Student: The target is TrmK, a tRNA (adenine(22)-N(1))-methyltransferase from Peptostreptococcaceae.

Target sequence: LLEANKEVAHSVEKLILQPMQAQEELRRYLLNNGYEILNECLEKEDFRLYEIIEARYTGKNTTVDDEINYEVSQKLIENKDELLEEFIDNKIKKYNNIIEKLGDKNSEAVIFKRNLANEKIEKLKNLI

Starting minibinder: MLEDFKYKAFFLLVDGKWVLVIGFGDDDDDDDFTRESFFRRTKRFLKKNGYYNPILIAFFTLQ

A model of the two together, with the target as the first chain:
């Protein structure tokens, strides 16, 4: 959508984006396509956390300090968002569930997925 | 990927400036994937940043 309508997206003062899924993919797109992420926040409705991303087209590509920042925004960390701990905790629970579903299988694919999930958990724990 | 998602978009006028709001995901039947829910969360975000009474100009649903 953004690529198809980029003339409009480039001309507005700012964009407010509410991805329900694929937030990591969205952040990669924004930073590689000339957008700056100006701010982010978390909002809680009922029992669900929502990510809200404020961006503006600048024409300059940027990168993150750590690949984990595509998953957990640097802006959320800098703002010390009051929901940040719950947000990260939920991600850790997700990865723990993945590890549990892999069980005690020992195929090369399962070992790889388990190690990746454990690596993500360690990085997430270091953010809080 | 992003191209497989459903999109809801609207233009707001905030303090005389155009703001484009885009919500997207792969489930268009949920109560949290509605025009009202996206607008509600957007208003809350703008209020946190000192902006009130955004004017909804146009709304679109895209496939």
């Amino acid at each position: 959508l953004l690529e198809a309508n980029k003339e409009v997206a480039h001309s507005v003062e700012k964009l407010i984006l509410q991805p329900m899924q694929a937030q990591e993919e969205l952040r990669r797109y924004l930073l590689n396509n000339g957008y700056e992420i100006l701010n982010e926040c978390l909002e809680k409705e009922d029992f669900r956390l929502y990510e809200i991303i404020e961006a503006r087209y600048t024409g300059k590509n940027t990168t993150v300090d750590d690949e984990i920042n595509y998953e957990v925004s640097q802006k959320l960390i800098e703002n010390k968002d009051e929901l940040l701990e719950e947000f990260i905790d939920n991600k850790i629970k997700k990865y723990n569930n993945i590890i549990e579903k892999l069980g005690d299988k020992n195929s090369e694919a399962v070992i790889f997925k388990r190690n990746l999930a454990n690596e993500k958990i360690e990085k997430l724990k270091n953010l809080i | 990927m992003l191209e497989d998602f459903k999109y809801k978009a609207f233009f707001l006028l905030v303090d005389g400036k155009w703001v484009l709001v885009i919500g997207f995901g792969d489930d268009d039947d949920d109560d949290d994937f509605t025009r009202e829910s996206f607008f509600r969360r957007t208003k809350r975000f703008l209020k946190k940043n000192g902006y009130y009474n955004p004017i909804l100009i146009a709304f679109f649903t895209l496939q």

All structures and effects here are computed, with none measured by experiment.

Do glutamate in place of Trp18, serine in place of Gly25, alanine in place of Thr42 and lysine in place of Asn53 damage the binder's interface?

Tutor: No, they are predicted to benefit binding, and all four carry forward. Ser25 rests against target Met20 and hydrogen-bonds to Gln21, which glycine only grazed. Glu18 gives up tryptophan's contact with target Val12 but keeps the backbone bond to Glu13. Ala42 stays against target Ile16 while losing a hydrogen bond to Gln18, and position 53 makes no lasting contact. Serine's hydroxyl may explain the gain, but no swap is isolated.

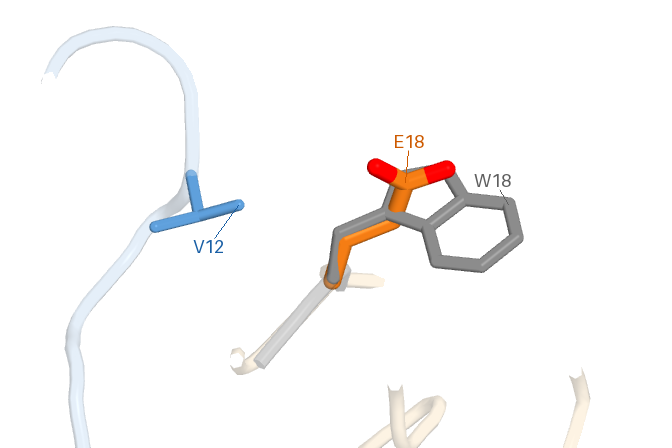
Glutamate (orange) in place of Trp18 (gray), beside target Val12 (blue). Each close-up shows one of several predicted models, with close polar atoms joined by dashes; only those that persist from model to model count as bonds in the text.

Student: Glutamine in place of Lys17, lysine in place of Ile22, arginine in place of Phe24 and asparagine in place of Leu46 would impair recognition. True?

Tutor: True, predicted recognition falls far below the best design so far, with no reliable placement. The binder's Ile22 and Phe24, on its second strand, cover target Leu1, Leu17 and Pro19, while its helix sets Leu46 against target Ile16. Charged and polar groups probably suit these greasy surfaces poorly.

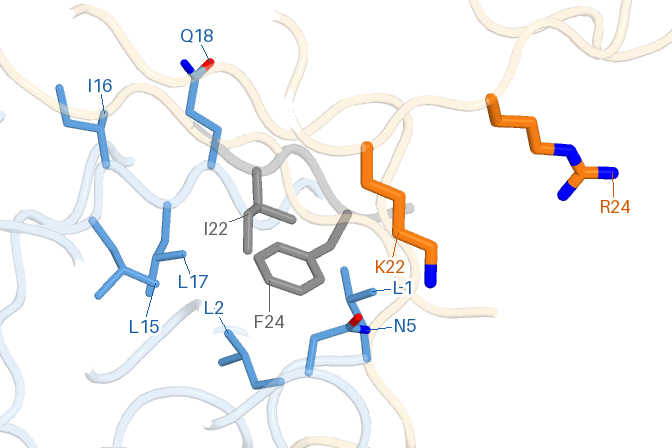
Arginine in place of Phe24 and lysine in place of Ile22, overlaid on the earlier pose near target Leu1, Ile16 and Leu17.

Student: Is binding better or worse with asparagine in place of Phe5, methionine in place of Val21, glutamine in place of Asp26 and histidine in place of Arg44?

Tutor: Much worse, by prediction. Asn5 loses the ring's packing against target Gln21 and Ala22, and His44 trades salt bridges with target Glu43 and Glu45 for a hydrogen bond to Glu43. Gln26 keeps the old contacts and Met21 reaches target Ile16, but the losses seem to dominate.

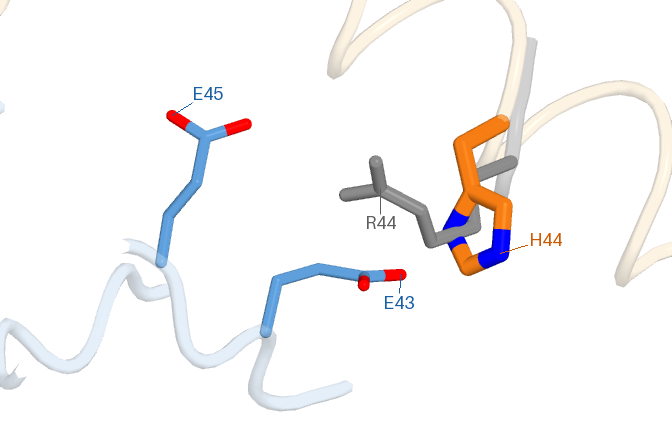
Histidine in place of Arg44, beside target Glu43 and Glu45.

Student: Does isoleucine in place of Phe38 damage the interface?

Tutor: No, binding is expected to hold. This helix residue loses target Met20 but keeps its packing and backbone hydrogen bond with Gln18, so the ring seems dispensable. With no gain, Phe38 stays.

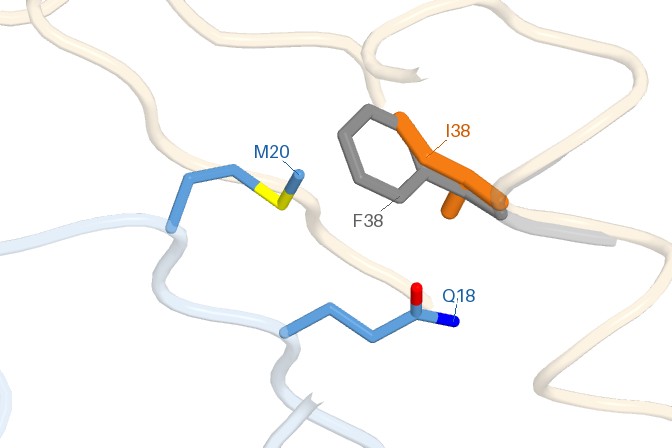
Isoleucine in place of Phe38, beside target Gln18 and Met20.

Student: Glutamate in place of Asp26 would impair recognition. True?

Tutor: Not true; modelled recognition stays steady, and Asp26 remains. This loop residue bonds to target Gln21 through its backbone, which either acid can do.

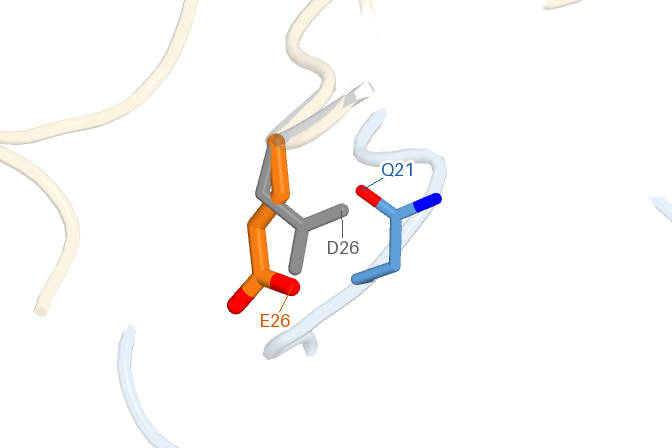
Glutamate in place of Asp26, beside target Gln21.

Student: Better or worse with isoleucine in place of Leu2, valine in place of Glu18, valine in place of Leu20 and methionine in place of Gly23?

Tutor: Far worse in the prediction, which finds no convincing complex. Valine may fall short of target Val12 and Leu15, where the binder's Leu20 sits, and methionine may crowd the space beside target Gln18. The blame cannot be separated.

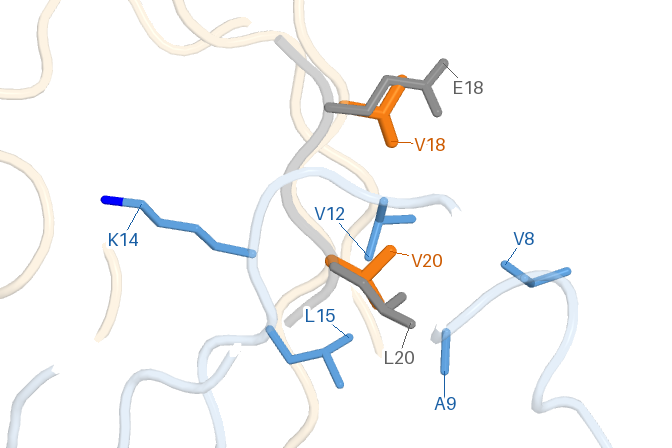
Valines in place of Leu20 and Glu18, near target Val8, Val12 and Leu15.

Student: Is the interface harmed by serine in place of Arg40, valine in place of Ala42, glutamate in place of Arg44 and arginine in place of Lys48?

Tutor: Yes, predicted binding suffers greatly, and the placement becomes uncertain. The binder's Arg40 pairs with target Glu45, and its Arg44 with target Glu43 and Glu45. Removing one charge and reversing the other plausibly turns attraction into repulsion.

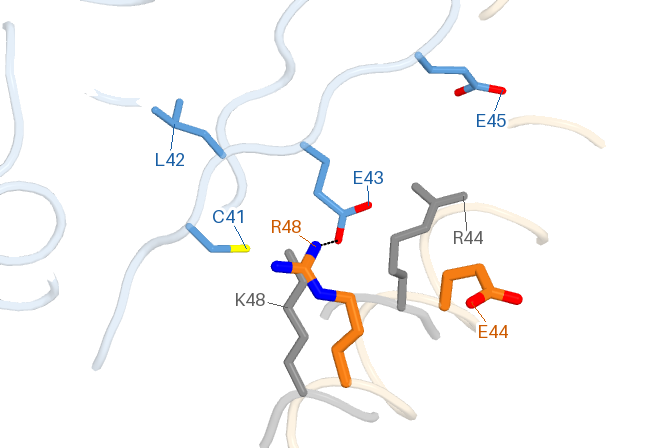
Arginine in place of Lys48 and glutamate in place of Arg44, near target Cys41, Glu43 and Glu45.

Student: Isoleucine in place of Leu20, tyrosine in place of Phe38, glycine in place of Ala42 and lysine in place of Arg44 would impair recognition. True?

Tutor: True, and the computed loss is large. Ile20 and Lys44 preserve the old contacts, while Tyr38 loses target Met20 and Gly42 loses target Ile16. The Ile38 mutant tolerates those same losses, so contacts explain little. Glycine might loosen the helix.

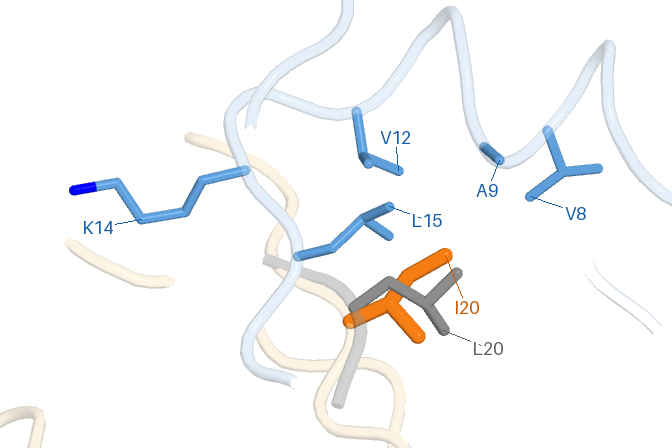
Isoleucine in place of Leu20, near target Val12 and Leu15.

Student: Would the binder do better or worse with methionine in place of Phe24?

Tutor: Better, by prediction, making this the best design so far. Met24 keeps the backbone bonds to target Gln18 and Met20 and the packing against Leu17 and Pro19, and also reaches target Leu26. A flexible nonpolar chain may fit this patch better than a rigid ring.

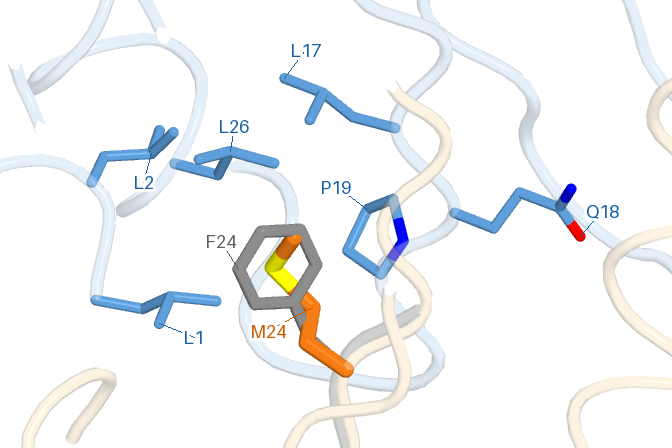
Methionine in place of Phe24, near target Leu17, Pro19 and Leu26.

Student: Do histidine in place of Tyr7, proline in place of Glu18, aspartate in place of Leu20 and tyrosine in place of Phe60 damage the interface?

Tutor: Yes, modelled binding suffers badly, leaving no trustworthy arrangement. Proline lacks an amide hydrogen and may disturb strand pairing at target Glu13. Asp20 would bring charge against target Val12 and Leu15. Either could be responsible, as could the other swaps.

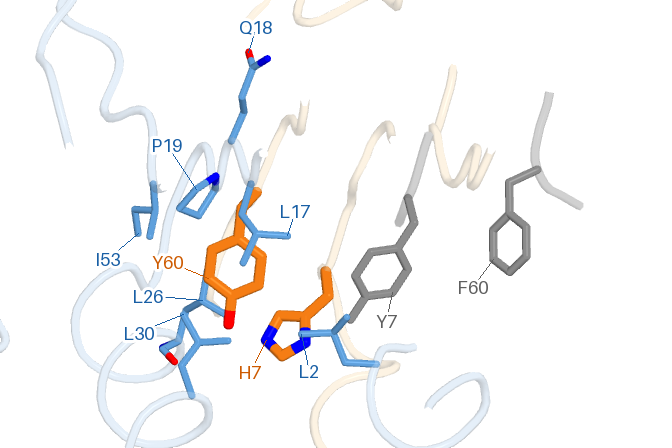
Tyrosine in place of Phe60 and histidine in place of Tyr7, overlaid on the earlier pose with target Leu2, Leu17 and Leu26.

Student: With Met24 present, glutamate in place of Asp26 would impair recognition. True?

Tutor: Not true; predicted recognition is steady. The contacts with target Gln21 persist, and the swap is left behind.

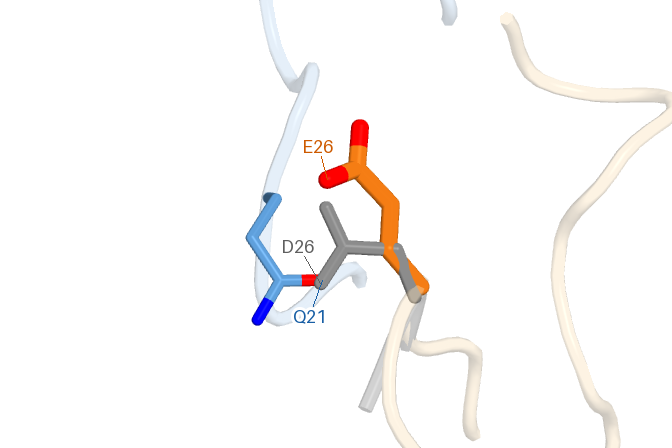
Glutamate in place of Asp26, next to target Gln21.

Student: Better or worse with lysine in place of Tyr7?

Tutor: Better, as computed, and the swap is kept. Both side chains lie against target Leu1 from the binder's first strand, so the contacts don't explain the gain.

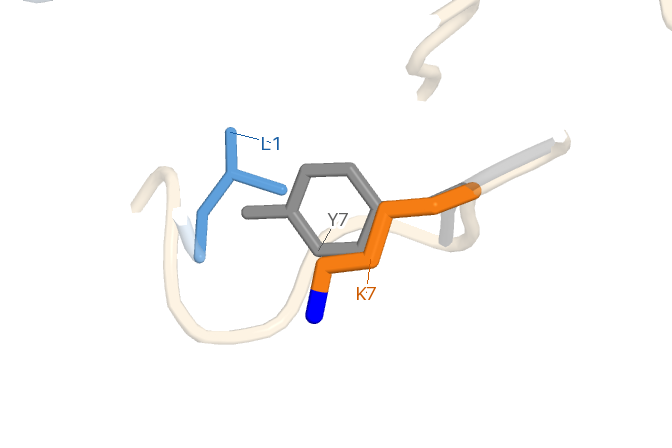
Lysine in place of Tyr7, beside target Leu1.

Student: Can you tell me whether serine in place of Met1 hurts the interface?

Tutor: Binding is expected to hold. Either residue only brushes target Glu25 from the binder's tip, so little seems at stake. Met1 stays.

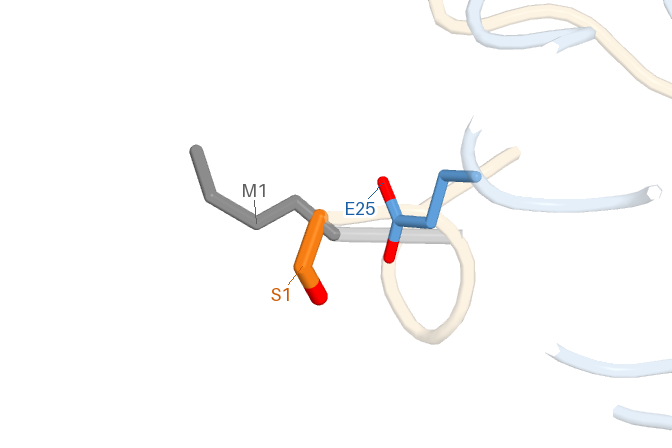
Serine in place of Met1, near target Glu25.

Student: Lysine in place of Arg44, alone, would impair recognition. True?

Tutor: Not true; modelled recognition is about level, so Arg44 stays. Lysine still leans on target Glu43 but here loses the salt bridges to Glu43 and Glu45, suggesting that this position can spare them.

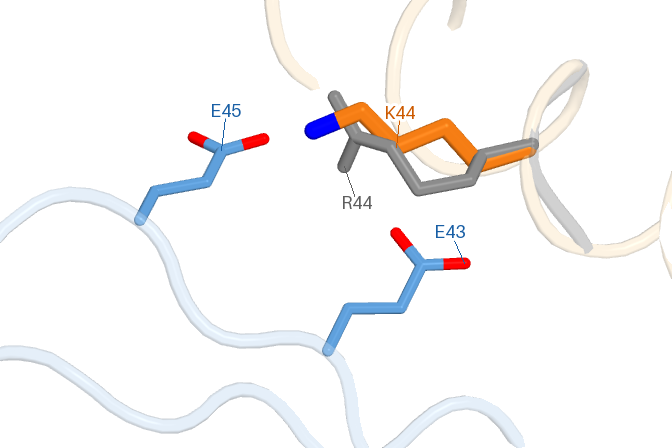
Lysine in place of Arg44, beside target Glu43 and Glu45.

Student: Better or worse with glutamate in place of Asp30, leucine in place of Phe33, glutamate in place of Arg41 and valine in place of Arg44?

Tutor: Far worse, by prediction, with no dependable fit. The binder's Arg41 bridges to target Glu45, hydrogen-bonds to Gln18 and lies against Glu43, Tyr50 and Ile52. Glutamate there would probably be repelled, and Val44 removes more positive charge. The loop swaps at 30 and 33, beside target Met20, may also contribute.

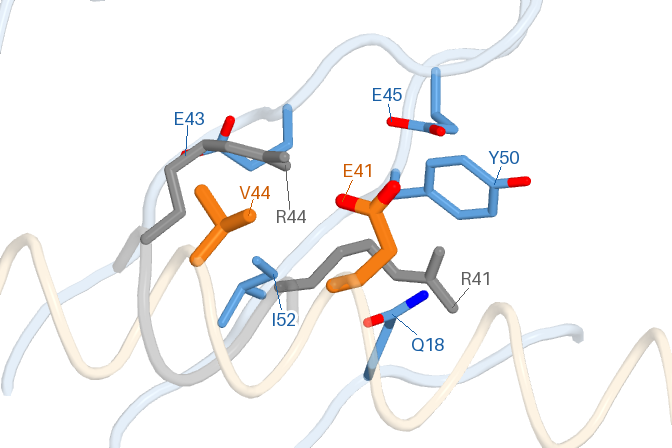
Glutamate in place of Arg41 and valine in place of Arg44, near target Gln18, Glu43, Glu45 and Tyr50.

Student: Now that the binder has Lys7, does glutamate in place of Asp26 do damage?

Tutor: No, predicted binding holds, and Asp26 is retained. The bond to target Gln21 survives, though the binder's Met24 slips off target Leu26, so that contact may not fully explain methionine's advantage.

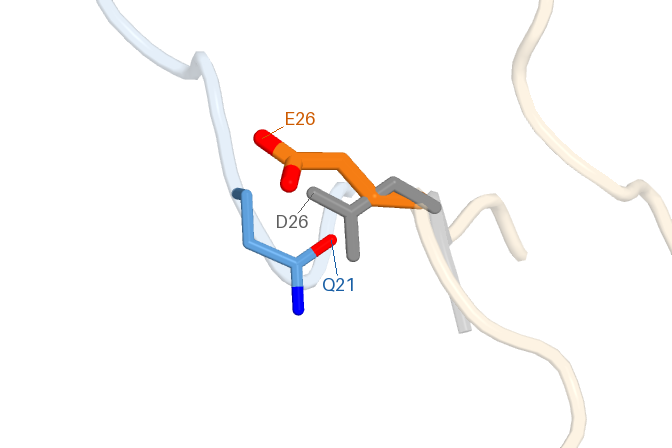
Glutamate in place of Asp26, with target Gln21.

Student: On this same design, isoleucine in place of Phe38 would impair recognition. True?

Tutor: Not true; computed recognition is similar, and Phe38 remains. Isoleucine again keeps target Gln18 and lets go of Met20.

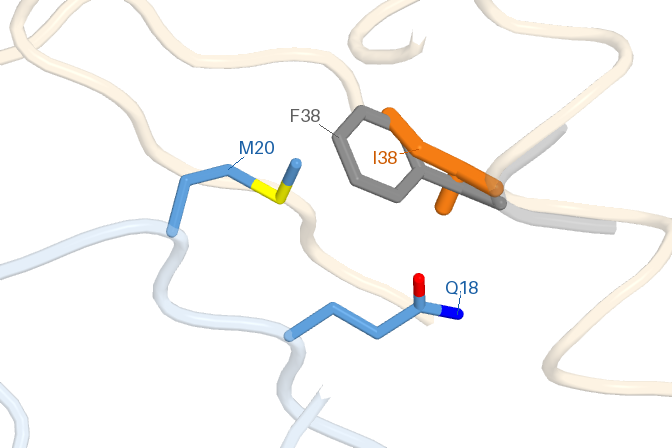
Isoleucine in place of Phe38, with target Gln18 and Met20.

Student: Which design is best overall?

Tutor: The one carrying Lys7, Glu18, Met24, Ser25, Ala42 and Lys53. It is predicted to bind far better than the start, with a confidently modelled interface.

Final sequence: MLEDFKKKAFFLLVDGKEVLVIGMSDDDDDDDFTRESFFRRAKRFLKKNGYYKPILIAFFTLQ

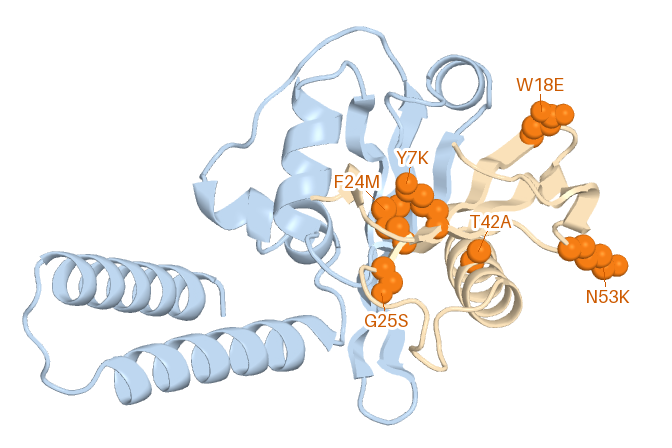
The final complex, with the target pale blue, the binder pale orange and the changed side chains as orange spheres.

Student: What does this target want from a binder?

Tutor: The predictions favor a strand whose positions 18, 20, 22 and 24 pair with the target backbone from Glu13 to Met20. Nonpolar Leu20, Ile22 and Met24 on that strand cover target Val12, Leu15, Leu17 and Pro19, with methionine preferred to phenylalanine at 24. Serine at 25 can bond to target Gln21, and lysine beats tyrosine at 7 for unclear reasons.

On the binder's helix, they favor positive side chains at 40, 41 and 44 facing target Glu43 and Glu45, and nonpolar ones at 42, 45 and 46 over target Ile16. Binder positions 1, 26, 38 and 44 tolerate the single swaps tried.

They disfavor charge on the strand's greasy face, acids facing the target's glutamates, and possibly proline in the strand or glycine in the helix. Those warnings come from mutants with several swaps, so each remains an inference.